# Reading a minibinder interface on a SEC-C domain-containing protein

An isoleucine lies on a helix of the target, a greasy side chain with a lysine one turn away and an aspartate next door. What should a binder place against such a mixed surface? The target is a SEC-C domain-containing protein from Bacteroidota, possibly just one domain of it, and the binder is a helical miniprotein of 71 residues. All structures and shifts in binding described here come from computation, not experiment.

Target sequence: MPISHEINAVLTNYSGLKQINENLVCGTIGLSDGDSYEIEANLSQYPKFFPSVKEVGGRIPVKMDRHVYPSSGNCCFTTRAKSQILLKTKVKSLLQFFDWILVPFFENNSFYEIHSHYFGEEYSHGENGIIESYKDILKIDDTLITAKTMIQATKSKFFKEHQNCYCGSGRRLRKCANGKHINYLRHLYLVDKDVIQSDLNSFKDSIDEFLESRQGY

Starting binder: MEELKKILEKLKGKSKEEIKKELDKLPKELDDFRFFLKMALVEGKLTPEKIIEIYKNSKDIREFMDNIAAQ

That isoleucine is the target's Ile207. The site spans two mostly helical stretches, Asp142 to Lys155 and Leu200 to Tyr217, so residues numbered above 71 always belong to the target. The binder lays helix 3 across the site, flanked by helices 2 and 5. Each mutant is made from the best design so far and compared with it.

## 1. Position 39

Problem: What happens when binder methionine 39, in helix 3, changes to leucine?

Solution: The predicted effect is positive. Leucine touches the same target residues as methionine, Thr143, Leu144 and Ile207, so the contacts alone do not explain the gain. Perhaps a shorter, less flexible side chain settles into this hydrophobic patch at lower cost. Leu39 is carried forward.

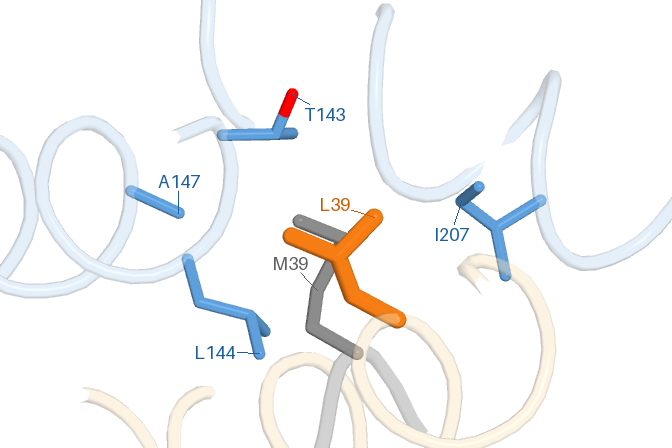
Methionine 39 to leucine beside target Thr143, Leu144, Ala147 and Ile207, with the old side chain gray, the new one orange and the target's residues blue. These views use one predicted model apiece and draw its polar contacts as dashes; the text counts only contacts that most of the models share.

## 2. Positions 20, 38 and 66

Problem: How does the binder fare with lysine 20 to threonine in helix 2, lysine 38 to leucine in helix 3 and aspartate 66 to glutamate in helix 5?

Solution: This mutant is inferior by the score. Lys20 forms a salt bridge with target Glu212 and rests against Asp208 and Leu211, whereas threonine only grazes Leu211. Lys38 pairs with Asp208, while leucine finds no lasting partner. Glu66 keeps the bridge to Lys148 and adds a hydrogen bond to Gln152. Removing two positive charges from an acidic patch is the likely cost, even though binder Arg34 takes up Asp208. The mutant is dropped.

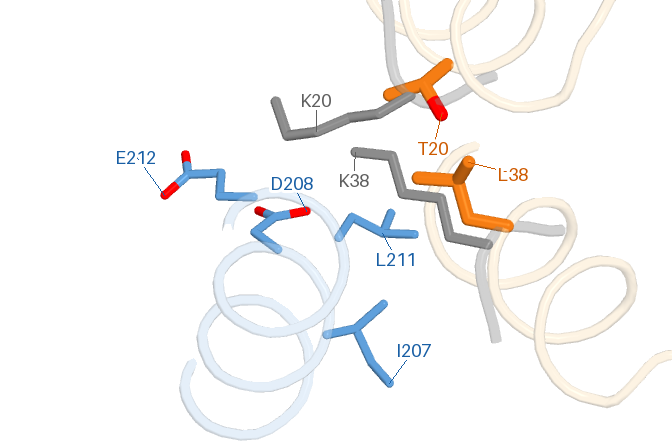
Lysine 20 to threonine and lysine 38 to leucine, near target Ile207, Asp208, Leu211 and Glu212.

## 3. Position 52

Problem: Does it matter if binder isoleucine 52, in helix 4, becomes leucine?

Solution: The calculation is essentially indifferent. Neither side chain keeps contact with the target, and the two are alike in size and hydrophobicity. Binder Met65 slips off Lys148 without evident cost. Ile52 stays.

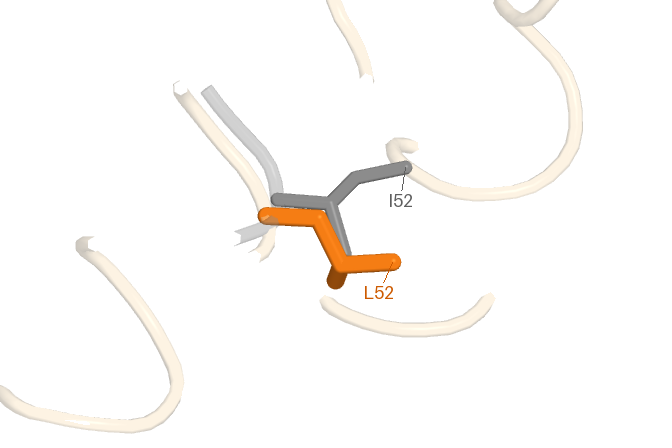
Isoleucine 52 to leucine, with no target residue near enough to draw.

## 4. Positions 35, 45 and 69

Problem: What follows from phenylalanine 35 to leucine in helix 3, lysine 45 to alanine in the following loop and alanine 69 to leucine in helix 5?

Solution: The combination is strongly disfavored by the calculation. No reliable binding arrangement emerges, so only the old contacts can guide us. Phe35 lies against target Ile151, Phe203, Lys204 and Ile207, Lys45 pairs with Asp142, and Ala69 sits against Leu144, Ile145 and Lys148. A smaller hydrophobic group, a lost charge or crowding at position 69 could each be responsible. None of the changes is kept.

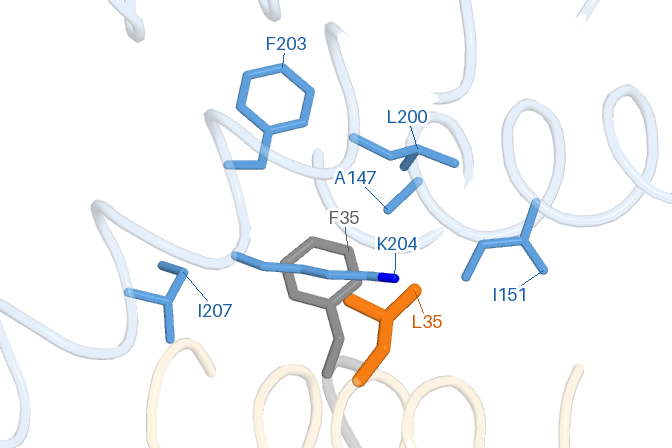
Phenylalanine 35 to leucine, laid onto the earlier design's pose among target Ala147, Ile151, Leu200, Phe203, Lys204 and Ile207.

## 5. Positions 31, 32 and 39

Problem: Within binder helix 3, what comes of aspartate 31 to glycine, aspartate 32 to glutamate and leucine 39 to isoleucine?

Solution: These changes are expected to hurt badly. Both aspartates form salt bridges with target Lys204, and Asp32 also pairs with Lys155. The mutant loses all of these bridges: glycine has no side chain to offer, and glutamate only rests on Ile151. Ile39 keeps leucine's neighbors, Thr143, Leu144 and Ile207. The lost charge pairs are the natural suspects, although glycine may also loosen the helix. The best design so far stands.

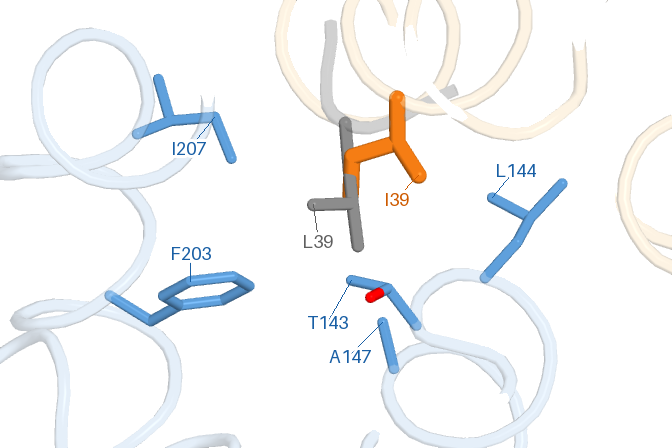
Leucine 39 to isoleucine beside target Thr143, Leu144, Ala147, Phe203 and Ile207.

## 6. Positions 17, 45 and 51

Problem: What do we get from glutamate 17 to lysine in helix 2, lysine 45 to arginine in the loop and isoleucine 51 to leucine in helix 4?

Solution: The mutant is superior by the score. Glu17 hardly reaches target Leu211, but lysine lies against Glu212, putting a positive charge by an acidic residue. Arg45 preserves the salt bridge to Asp142 and also leans on Leu144. Position 51 stays clear of the target. Either new contact might help, though the credit cannot be divided. All three changes are carried forward.

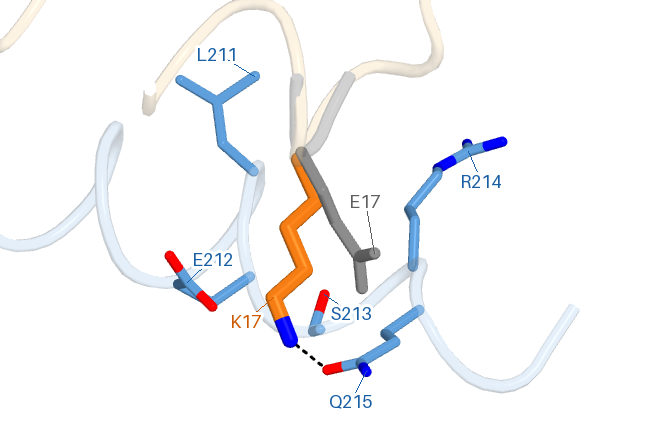
Glutamate 17 to lysine beside target Leu211, Glu212, Ser213, Arg214 and Gln215.

## 7. Position 48

Problem: What is the effect of changing binder proline 48, in helix 4, to alanine?

Solution: The predicted effect is negative. Neither residue makes a lasting contact with the target, so the interface offers no explanation. Proline restricts the backbone, and any influence presumably passes through the binder's own shape. Pro48 stays in the best design so far.

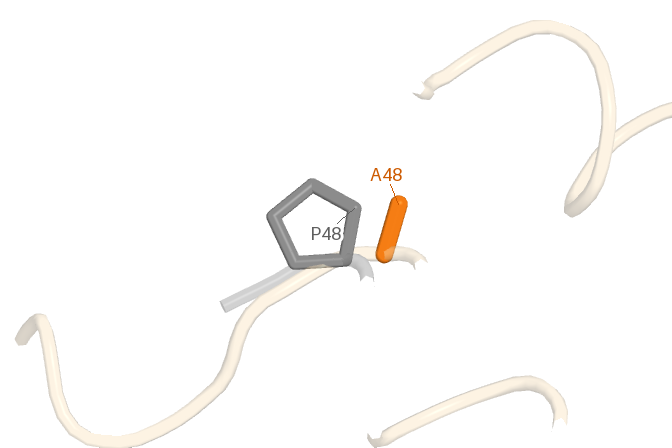
Proline 48 to alanine, with no target residue within drawing range.

## 8. Positions 31, 38 and 66

Problem: How do aspartate 31 to glutamate and lysine 38 to methionine in helix 3 combine with aspartate 66 to glutamine in helix 5?

Solution: Together they are far inferior by the score, and the binder can no longer be placed with confidence. Each original residue forms a salt bridge to the target: Asp31 to Lys204, Lys38 to Asp208 and Asp66 to Lys148. Two charges vanish and the third moves outward. That plausibly undermines the fit, but no single change can be blamed. The mutant is set aside.

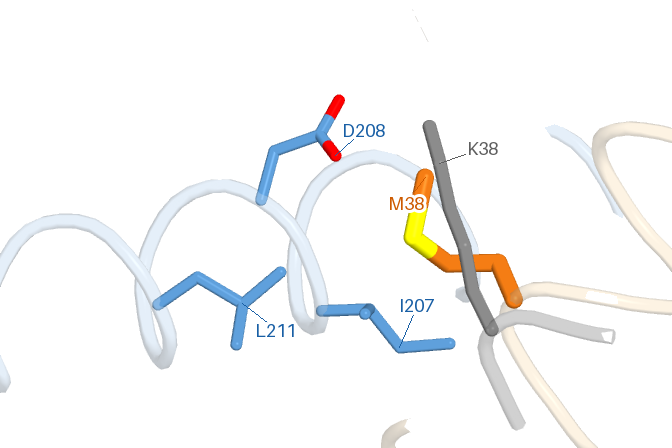
Lysine 38 to methionine near target Ile207, Asp208 and Leu211.

## 9. Positions 16, 17 and 45

Problem: What results from lysine 16 to tyrosine and lysine 17 to serine in helix 2, with arginine 45 to isoleucine in the loop?

Solution: The calculation disfavors this mutant. Tyr16 keeps lysine's contacts with target Phe210 and Leu211 and reaches further, to Arg214 and Tyr217. Ser17, however, leaves Glu212, and Ile45 holds on to Leu144 but cannot pair with Asp142. The wider aromatic contact apparently fails to repay the lost positive charges. These changes are not kept.

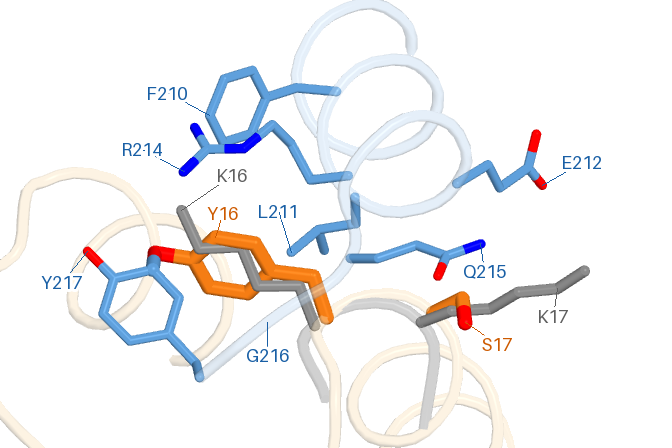
Lysine 16 to tyrosine and lysine 17 to serine, near target Phe210, Leu211, Glu212, Arg214 and Tyr217.

## 10. Position 35

Problem: In binder helix 3, what does phenylalanine 35 to valine do alone?

Solution: The predicted effect is strongly negative. The ring spans both target stretches, touching Ala147 and Ile151 on one and Phe203, Lys204 and Ile207 on the other. Valine reaches only the second group. The binder shifts, and its Lys16 and Lys17 lose their contacts. This pocket seems to need a large side chain, a reading that also fits the leucine of mutant 4. Phe35 is retained.

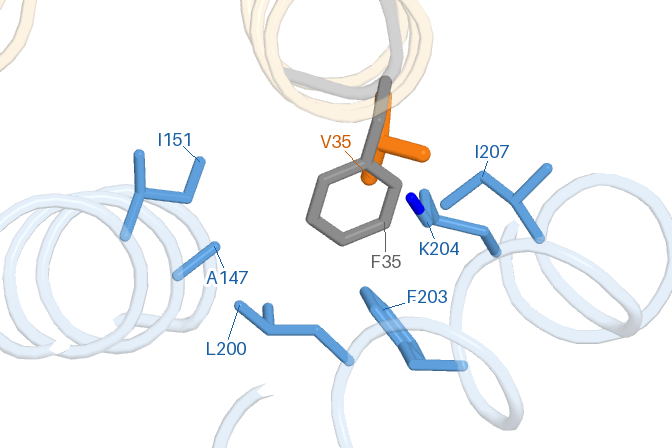
Phenylalanine 35 to valine among target Ala147, Ile151, Leu200, Phe203, Lys204 and Ile207.

## 11. Position 39

Problem: With the binder as it now stands, what if leucine 39 in helix 3 returns to methionine?

Solution: The reversal is expected to hurt considerably. Leucine now touches target Thr143, Leu144, Phe203 and Ile207. Methionine gives up Thr143 and Phe203 while gaining Ala147. Nearby, binder Phe35 loses Ile151 and Val42 loses Ile207. Together with mutant 1, this suggests that leucine's shape suits the hydrophobic center better. Leu39 remains.

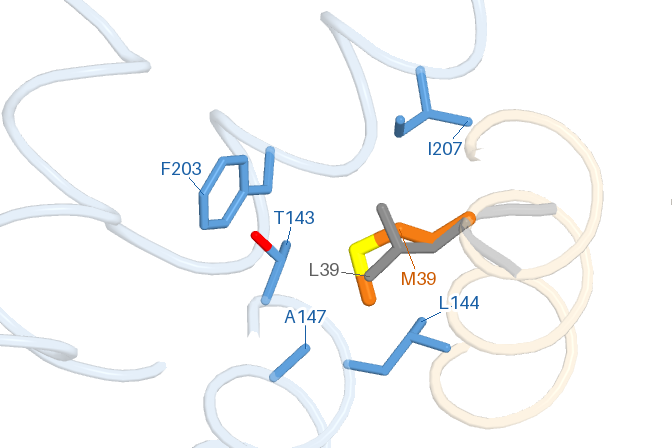
Leucine 39 to methionine beside target Thr143, Leu144, Ala147, Phe203 and Ile207.

## 12. Positions 17, 20 and 42

Problem: Where do lysine 17 to arginine and lysine 20 to alanine in helix 2, plus valine 42 to leucine in helix 3, leave the design?

Solution: They leave it inferior by the score. Arg17 trades target Glu212 for Gln215 and comes close to the like charge of Arg214. Ala20 still touches Leu211 but loses Asp208 and the bridge to Glu212. Leu42 meets the same Ile207, Phe210 and Leu211 as valine. Poorer charge matching is the likely reason, echoing mutant 2. The mutant is discarded.

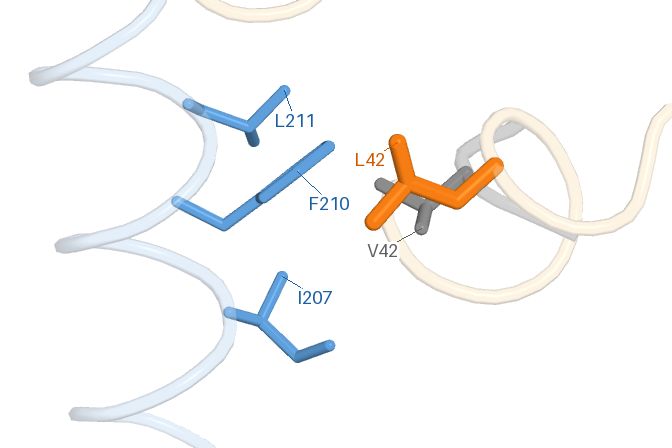
Valine 42 to leucine against target Ile207, Phe210 and Leu211.

## 13. Position 32

Problem: What happens when binder aspartate 32, in helix 3, changes to glutamate on its own?

Solution: The change is heavily disfavored by the calculation. Aspartate bridges both target Lys155 and Lys204 while resting on Ile151. Glutamate keeps Lys155 and Ile151 but loses Lys204, and binder Phe35 comes away from Ile207. The charge is the same, so the extra carbon probably misplaces the carboxylate. This change may also account for much of the loss in mutant 5. Asp32 stays.

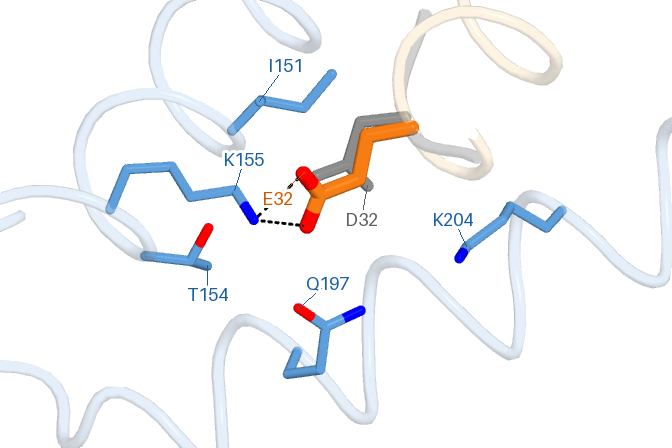
Aspartate 32 to glutamate near target Ile151, Thr154, Lys155, Gln197 and Lys204.

## 14. Position 32

Problem: And what if the same aspartate 32 changes to methionine?

Solution: This mutant is far inferior by the score. Methionine lies against target Ile151, Leu200 and Lys204 but can form neither salt bridge. Hydrophobic contact appears to be a poor substitute here. Both replacements lose the charge pairing with Lys204, which points to a short acid as the best match. Asp32 is kept.

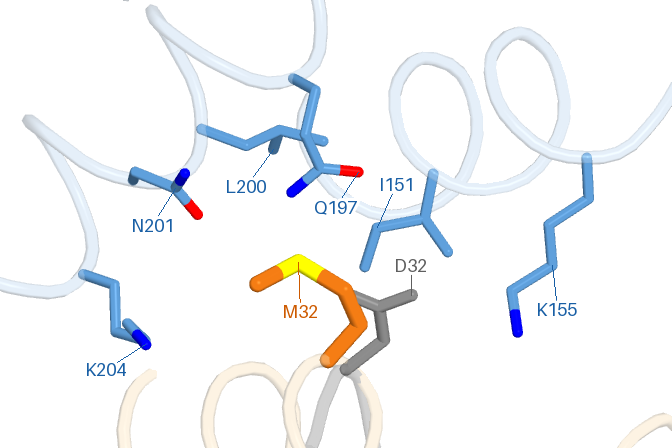
Aspartate 32 to methionine near target Ile151, Lys155, Leu200 and Lys204.

## 15. Positions 41, 48 and 64

Problem: What comes of leucine 41 to phenylalanine in helix 3, proline 48 to alanine in helix 4 and phenylalanine 64 to methionine in helix 5?

Solution: The calculation favors this mutant. None of these positions holds a steady contact with the target, before or after, and binder Met65 regaining Lys148 explains little. Repacking within the binder may be responsible. Proline 48 to alanine was disfavored alone in mutant 7, so either its companions outweigh it or its effect depends on them. All three changes are kept.

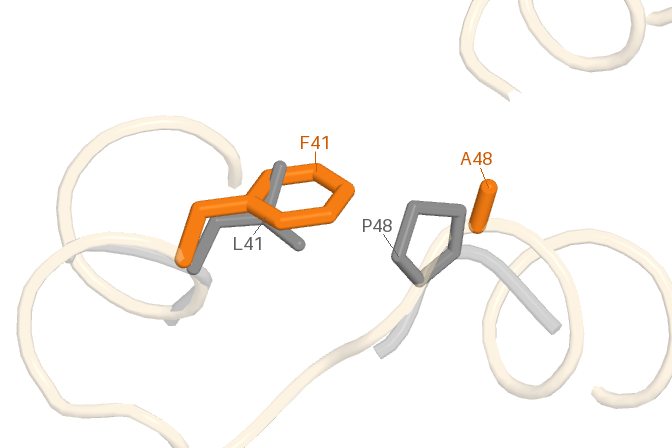
Leucine 41 to phenylalanine and proline 48 to alanine, with no target residue close enough to show.

## What this target wants

Mutant 15 is the best design overall, far superior to the start by the score, and its interface is predicted with confidence. It carries Lys17, Leu39, Phe41, Arg45, Ala48, Leu51 and Met64.

Final binder: MEELKKILEKLKGKSKKEIKKELDKLPKELDDFRFFLKLAFVEGRLTAEKLIEIYKNSKDIREMMDNIAAQ

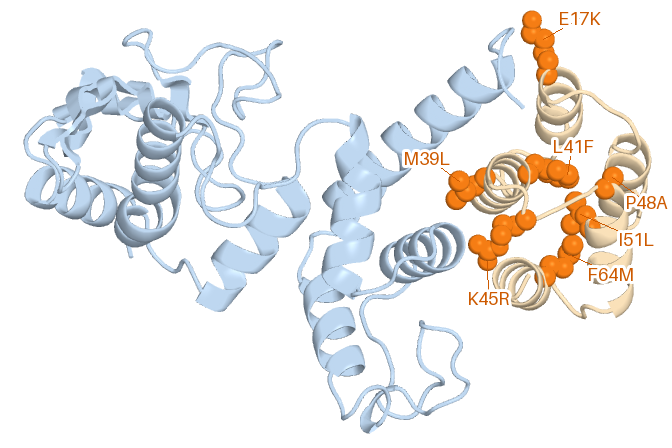
The final complex, with the target pale blue, the binder pale orange and the side chains that differ from the start as orange spheres.

The predictions favor a hydrophobic center on binder helix 3. Position 35 wants a large ring spanning target Ile151, Phe203 and Ile207, and position 39 prefers leucine to methionine against Thr143, Leu144, Phe203 and Ile207. Binder Phe36 and Val42 extend this surface, though neither is tested alone.

Around that center, the predictions favor matched charges. The clearest case is binder Asp32, short enough to pair with both target Lys155 and Lys204. Evidence from combined changes also supports binder Asp31 facing Lys204, an acid at 66 facing Lys148, Lys17 and Lys20 by Glu212, Lys38 by Asp208, and Arg45 by Asp142.

The calculations advise against shrinking Phe35, lengthening or neutralizing Asp32, and trading salt bridges for extra hydrophobic contact. Positions away from the target can still move the predicted binding either way, so they are best judged in the company of the other changes.